# Mutating a minibinder against an Elusimicrobiaceae carrier protein

The target is a carrier domain-containing protein from Elusimicrobiaceae.

Target sequence: MQQQTIDEIKTLIAENIDLGGNDVSGFGAEDAIFGDSGLCLDSLDAVELIMLLQKKYGILIENMQQGREVFKTMGTLADYIEKNRKK

Starting binder: SEAAYAAALDEILAEAEGGDDPHETLKKLEKVVVDLLEHGTKKEKAKLKAIINRIIDELAAPMGEEEVLNRLIKAVN

Predicted starting complex, target first:
Amino acid sequence: MQQQTIDEIKTLIAENIDLGGNDVSGFGAEDAIFGDSGLCLDSLDAVELIMLLQKKYGILIENMQQGREVFKTMGTLADYIEKNRKK
Amino acid sequence: SEAAYAAALDEILAEAEGGDDPHETLKKLEKVVVDLLEHGTKKEKAKLKAIINRIIDELAAPMGEEEVLNRLIKAVN
């Protein structure tokens, strides 16, 4: 289910990426992951997230172009994970 | 020991911060980025971010932010 995957992503991010004291509990499918809204992660956070996703789910995101499409929102990332996860 | 490992990562970051050639600095970071992201302290990760941003600024042409990030993505995969 998308919500269960979103909850897993929020936990993964909160446990591994410094959010500067921000709380992930209020973020859902329509919230942006990067940029000036939503979780507001930056480009190195994107590289770290790519690494974490490969390790946890076995998915491969090969470059920033692909990342921008996958990481548009929590929901697009969750859908991508559900469709492509190897574990 | 944990202290010796942390000192080694700090030394690598200090060398990278002091480098004059952003291409060489990026090559050095590609070799250690997984270790830094998996095992680095909050301070070490913040320093890595600062160095990457400096490399991006110094390399604006001919290598842009996306190319630097794509090399780091390749290194972590």
């Amino acid at each position: 289910m998308q919500q269960q995957t979103i909850d897993e992503i929020k936990t993964l991010i909160a446990e591994n990426i410094d959010l500067g004291g921000n709380d992930v509990s209020g973020f859902g499918a329509e919230d942006a992951i990067f940029g000036d809204s939503g979780l507001c992660l930056d480009s190195l956070d994107a590289v770290e997230l790519i690494m974490l996703l490969q390790k946890k789910y076995g998915i491969l995101i090969e470059n920033m172009q692909q990342g921008r499409e996958v990481f548009k929102t929590m929901g697009t990332l969750a859908d991508y994970i559900e469709k492509n996860r190897k574990k | 020991s944990e202290a010796a490992y942390a000192a080694a990562l700090d030394e690598i970051l200090a060398e990278a911060e002091g480098g004059d050639d952003p291409h060489e600095t990026l090559k050095k970071l590609e070799k250690v980025v997984v270790d830094l992201l998996e095992h680095g302290t909050k301070k070490e990760k913040a320093k890595l971010k600062a160095i990457i941003n400096r490399i991006i600024d110094e390399l604006a042409a001919p290598m842009g932010e996306e190319e630097v990030l794509n090399r780091l993505i390749k290194a972590v995969n």

All structures and binding outcomes here are computational predictions, and none comes from an assay.

## 1. K45M/I73L

K45M/I73L underperforms the starting design in silico, so the start remains the current lead. Binder K45, on helix 3, originally forms a salt bridge with target E48, while I73, on helix 4, nestles among target V47, I50, E62, N63 and M64. The mutant cannot be placed reliably, and neither mutation can be singled out.

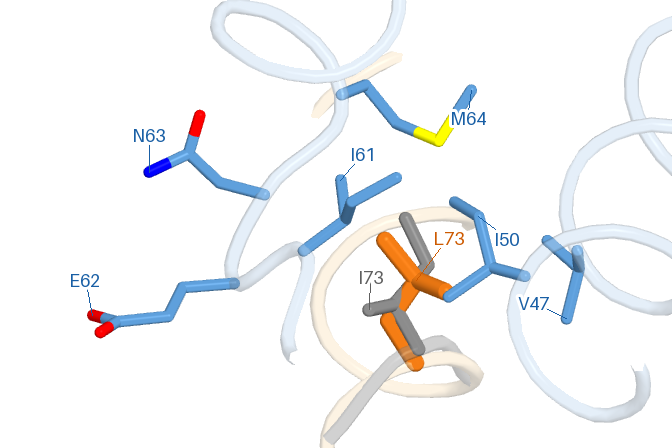
Binder I73L beside target V47, I50 and M64, with the old side chain gray, the new one orange and target residues blue. Throughout, dashed lines are the polar contacts of just the one model drawn; the discussion ignores those that don't recur across predictions.

## 2. L37F

L37F outperforms the start in silico and becomes the current lead. Leucine at this helix 2 position touches target E48 and M51. Phenylalanine keeps both and also reaches L44 and V47, so the larger ring probably helps by covering more hydrophobic surface. Binder V34 also gains contact with target M51, and binder L69 with target V47.

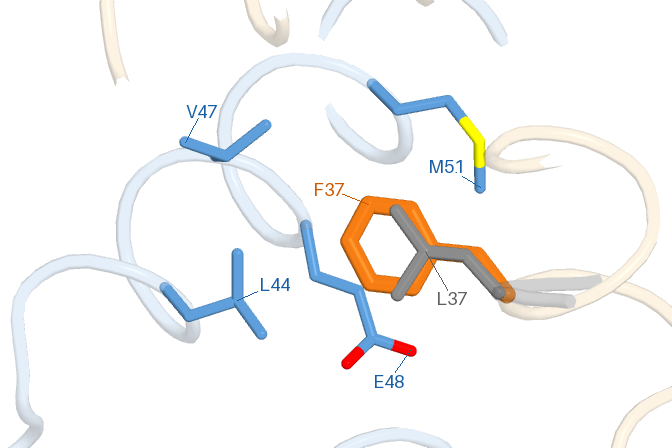
Binder L37F with target L44, V47, E48 and M51.

## 3. K45L/L69I

K45L/L69I roughly matches the current lead and is not kept. On helix 4, isoleucine preserves leucine's contacts with target S43, V47 and M64. Binder position 45 loses its salt bridge to target E48 and its hydrogen bond to the N16 backbone, suggesting that these links are dispensable here.

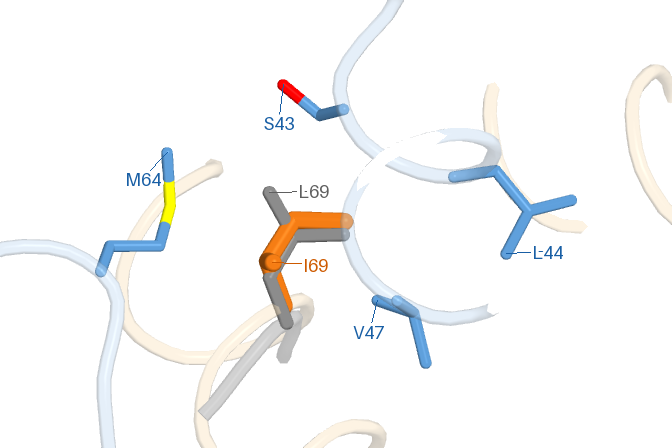
Binder L69I with target S43, L44, V47 and M64.

## 4. E65D/L69K

E65D/L69K underperforms severely in silico and is dropped. In the lead, binder E65 only grazes target S43, whereas L69 lies against S43, V47 and M64. Putting a charge on that largely nonpolar patch may be costly, but the mutant's placement is uncertain and the mutations are not tested separately.

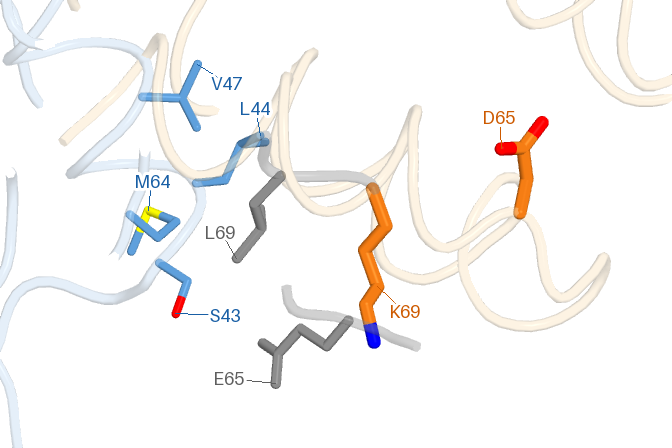
Binder E65D/L69K, overlaid on the lead's pose, near target S43, L44, V47 and M64.

## 5. F37V/I73M

F37V/I73M underperforms in silico, leaving the lead unchanged. Valine retains target E48 and M51 but loses the ring's reach to L44 and V47. Methionine trades target V47 and E62 for I61. Reduced hydrophobic coverage is a plausible cause, though either mutation could contribute.

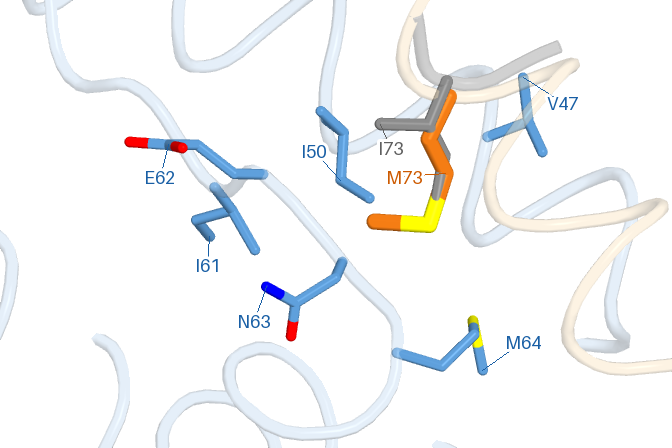
Binder I73M with target V47, I50 and I61 through M64.

## 6. K49R/I73V

With K49R/I73V, the design is about level with the lead, which stays. Arginine, on helix 3, reproduces lysine's salt bridges to target D42 and D45 and its contact with L44. Valine loses target N63 but holds V47, I50, E62 and M64. Both seem to conserve the chemistry that matters.

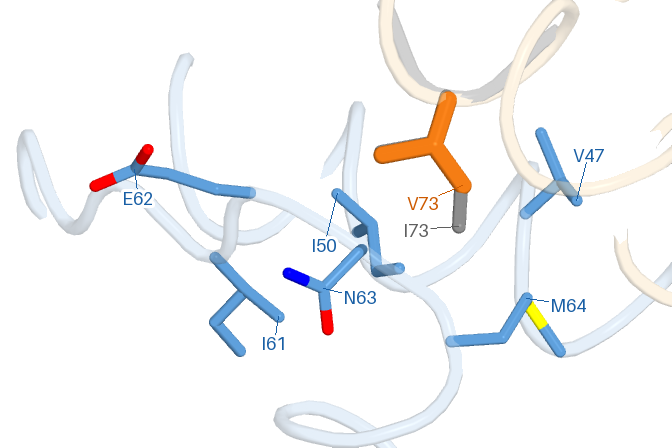
Binder I73V with target V47, I50 and I61 through M64.

## 7. N77Q

N77Q makes little difference in silico and is not adopted. The binder's last residue still touches target L60, but the longer amide loses the hydrogen bond to the I61 backbone, apparently at little cost.

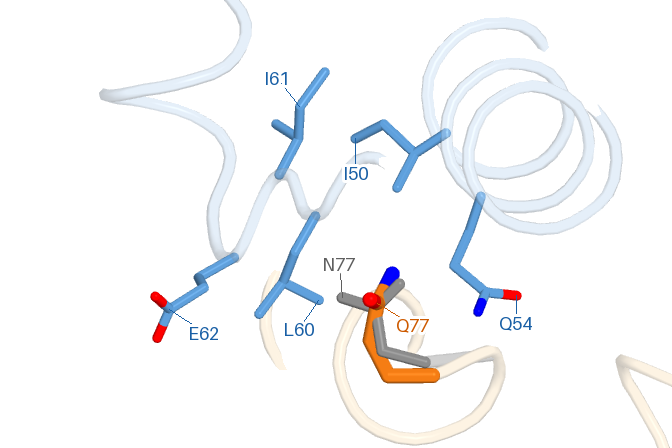
Binder N77Q near target I50, L60 and I61.

## 8. K49R/I73L

K49R/I73L underperforms the lead in silico and is set aside. Arginine again keeps the salt bridges, while leucine retains target I50, E62 and N63 but loses V47 and M64. Design 6 differs only in having valine at binder position 73, which implicates leucine. The site may prefer side chains that branch next to the backbone, as isoleucine and valine do.

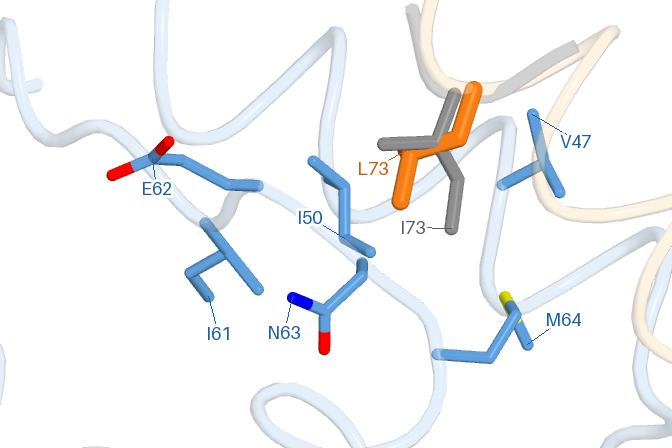
Binder I73L with target V47, I50 and I61 through M64.

## 9. F37M/E66K

F37M/E66K underperforms by a wide margin in silico and is discarded. No dependable bound arrangement emerges. Flexible methionine replaces the ring that covers target L44, V47, E48 and M51, and lysine reverses the charge that pairs with target R68. Poorer packing, repulsion or both could be responsible.

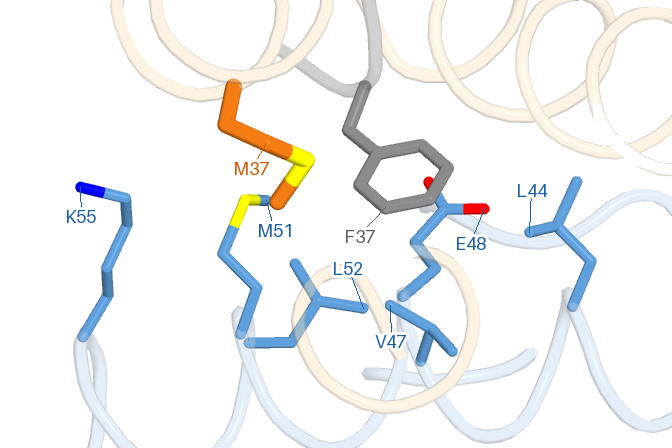
Binder F37M, overlaid on the lead's pose, near target L44, V47, E48 and M51.

## 10. E38L/V76L

E38L/V76L performs much like the lead and is not retained. Binder L38 still touches target M51 and K55 but cannot form glutamate's salt bridge to K55. Binder L76 adds target I50 to V47 and M51, while its neighbor N77 loses hold of target L60 and I61. Gains and losses may cancel.

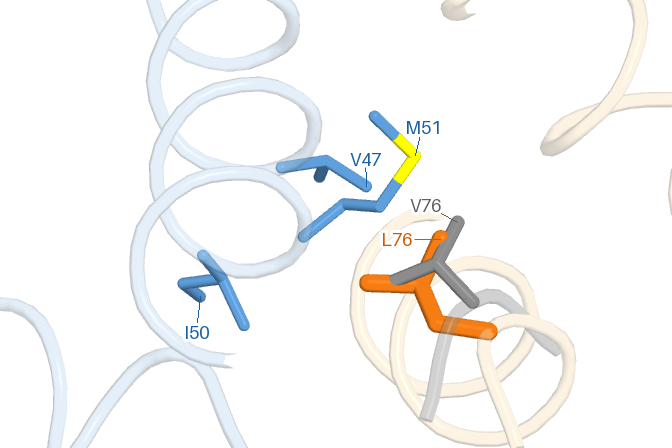
Binder V76L with target V47, I50 and M51.

## 11. E66A

E66A leaves predicted binding about the same, and the lead stands. Alanine gives up both the contact with target M64 and the salt bridge to R68. Simply losing that bridge is therefore unlikely to explain design 9.

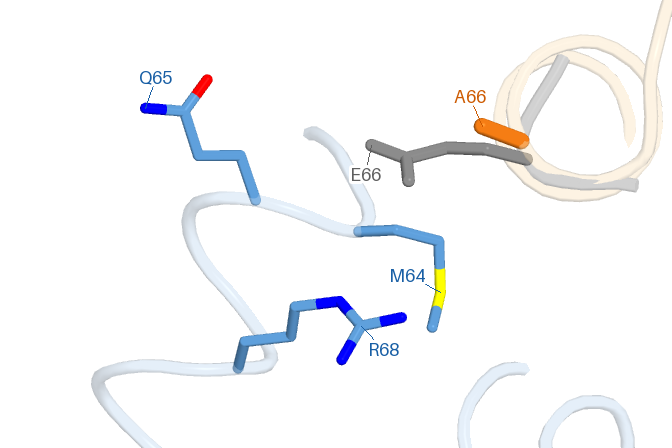
Binder E66A near target M64, Q65 and R68.

## 12. K42N

K42N comes out about even with the lead and is not carried forward. Both side chains rest against target D18 from helix 3, so this contact does not appear to need a positive charge.

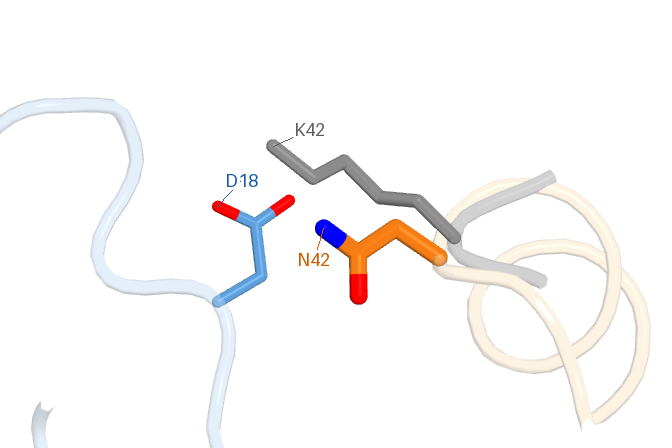
Binder K42N beside target D18.

## 13. I73L/N77F

I73L/N77F roughly ties the lead without replacing it. Leucine keeps target V47, I50 and N63 but loses E62 and M64. Phenylalanine forfeits the hydrogen bond to target I61, yet spreads from L60 onto I50 and Q54. This added packing may offset the leucine penalty seen in design 8, although contacts also shift on binder helices 2 and 3.

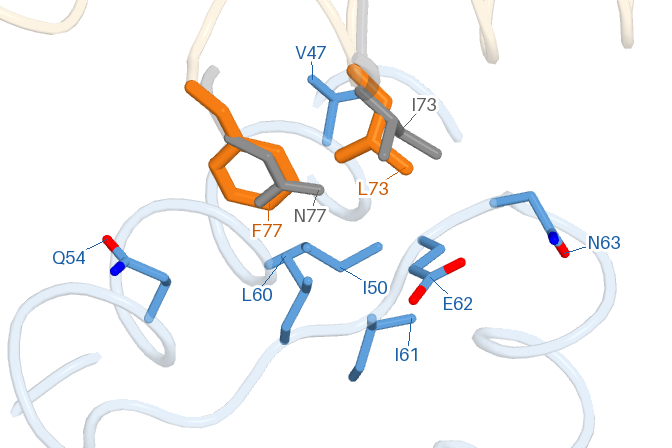
Binder I73L/N77F with target V47, I50, Q54, L60 and N63.

## 14. K49R/I73S

In silico, K49R/I73S underperforms heavily and is rejected. Arginine maintains its salt bridges, but serine only brushes target V47, I50 and M64, and binder F37 loses target L44. Comparison with design 6 points to serine, which is probably too small and polar to fill isoleucine's place.

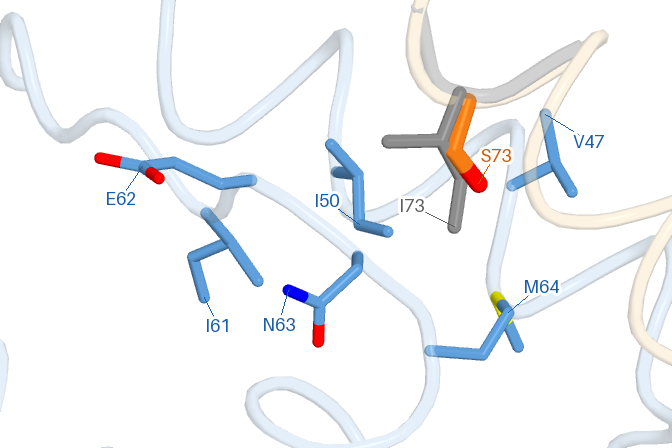
Binder I73S with target V47, I50 and I61 through M64.

## 15. K49L

K49L underperforms in silico, so lysine stays. Leucine preserves the contact with target L44 but loses the salt bridges to D42 and D45. Given that arginine is tolerated in design 6, positive charge seems to be what this acidic patch favors.

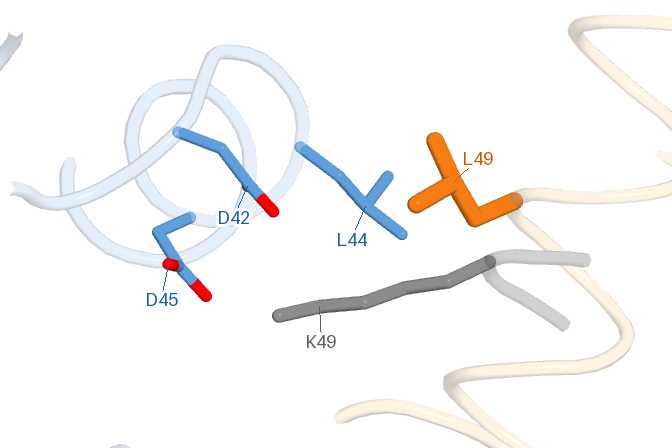
Binder K49L with target D42, L44 and D45.

## 16. I73V

I73V alone is on a par with the lead, which keeps isoleucine. As in design 6, valine lets go of target N63 while retaining V47, I50, E62 and M64. A slightly smaller side chain with the same branching appears sufficient.

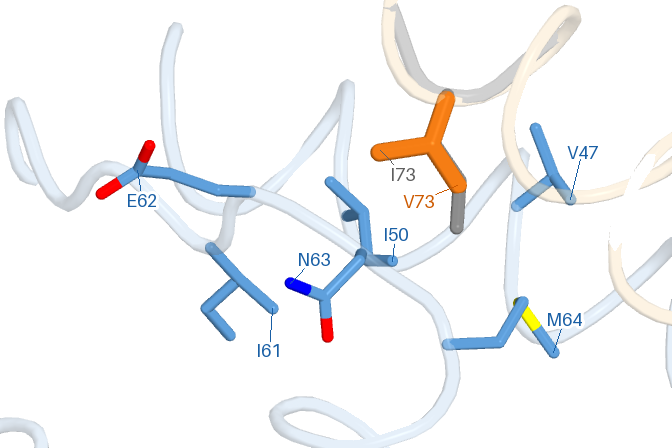
Binder I73V with target V47, I50 and I61 through M64.

## 17. N70T

N70T brings no clear change in silico and is not kept. Asparagine touches target N63 and hydrogen-bonds to the M64 backbone, whereas threonine makes no lasting contact. These polar interactions seem to contribute little.

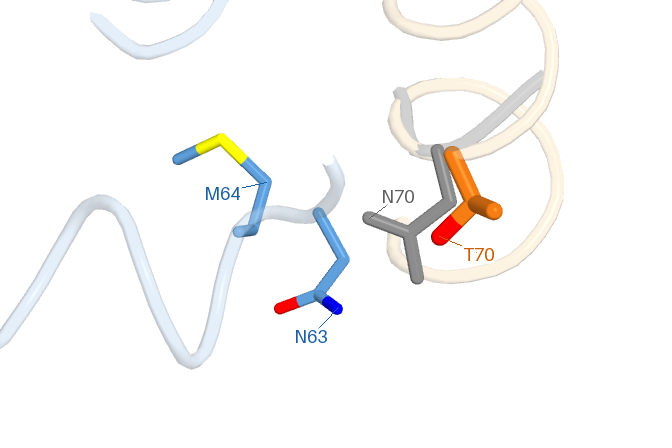
Binder N70T near target N63 and M64.

## 18. I73D

I73D underperforms the lead in silico and is dropped. Of isoleucine's target partners, aspartate retains only M64, and binder V34 and E38 lose contact with target M51. A short, charged side chain is probably a poor match for hydrophobic target V47 and I50.

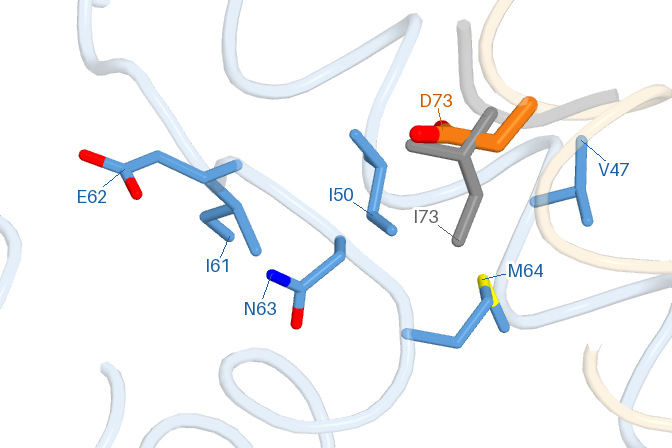
Binder I73D with target V47, I50 and I61 through M64.

## 19. L69Y/N77Q

L69Y/N77Q outperforms the current lead by a large margin in silico and replaces it. Tyrosine keeps target S43 and M64 but loses V47. Glutamine adds target I50 to L60 and, this time, preserves the hydrogen bond to the I61 backbone.

Because N77Q alone is neutral, the gain probably depends on tyrosine, either by itself or together with glutamine. The contacts do not readily explain its size. Binder K42 gains target A14 and N16, and binder K45 packs against target E48, but those changes also occur in designs 5 and 18, which underperform.

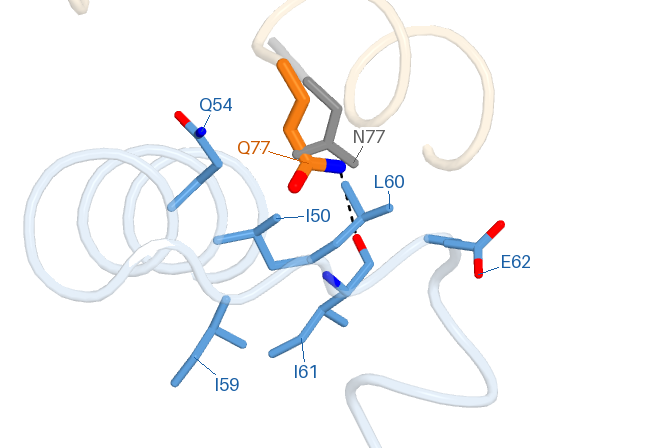
Binder N77Q with target I50, Q54, L60 and I61.

## What the predictions favor

The best design overall is design 19, carrying L37F/L69Y/N77Q. It far outperforms the start in silico, and its interface is predicted with confidence.

Final binder: SEAAYAAALDEILAEAEGGDDPHETLKKLEKVVVDLFEHGTKKEKAKLKAIINRIIDELAAPMGEEEVYNRLIKAVQ

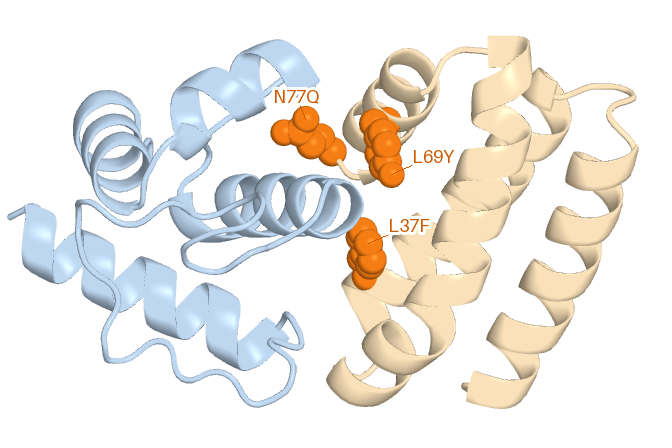
The final complex, with the target pale blue, the binder pale orange and side chains that differ from the start as orange spheres.

The predictions favor a binder that covers the hydrophobic surface around target L44, V47, I50, M51 and M64. That means phenylalanine at binder position 37, isoleucine or valine at 73, and tyrosine at 69, tested only alongside glutamine at 77. They also favor lysine or arginine at binder position 49, facing target D42 and D45. Polar contacts from binder positions 42, 66 and 70 are more forgiving.

On the binder, avoid removing the charge at 49 or placing serine or aspartate at 73, where even leucine can be costly. Replacing the ring at 37 and introducing lysine at 66 or 69 also look risky, although that evidence comes only from paired mutations.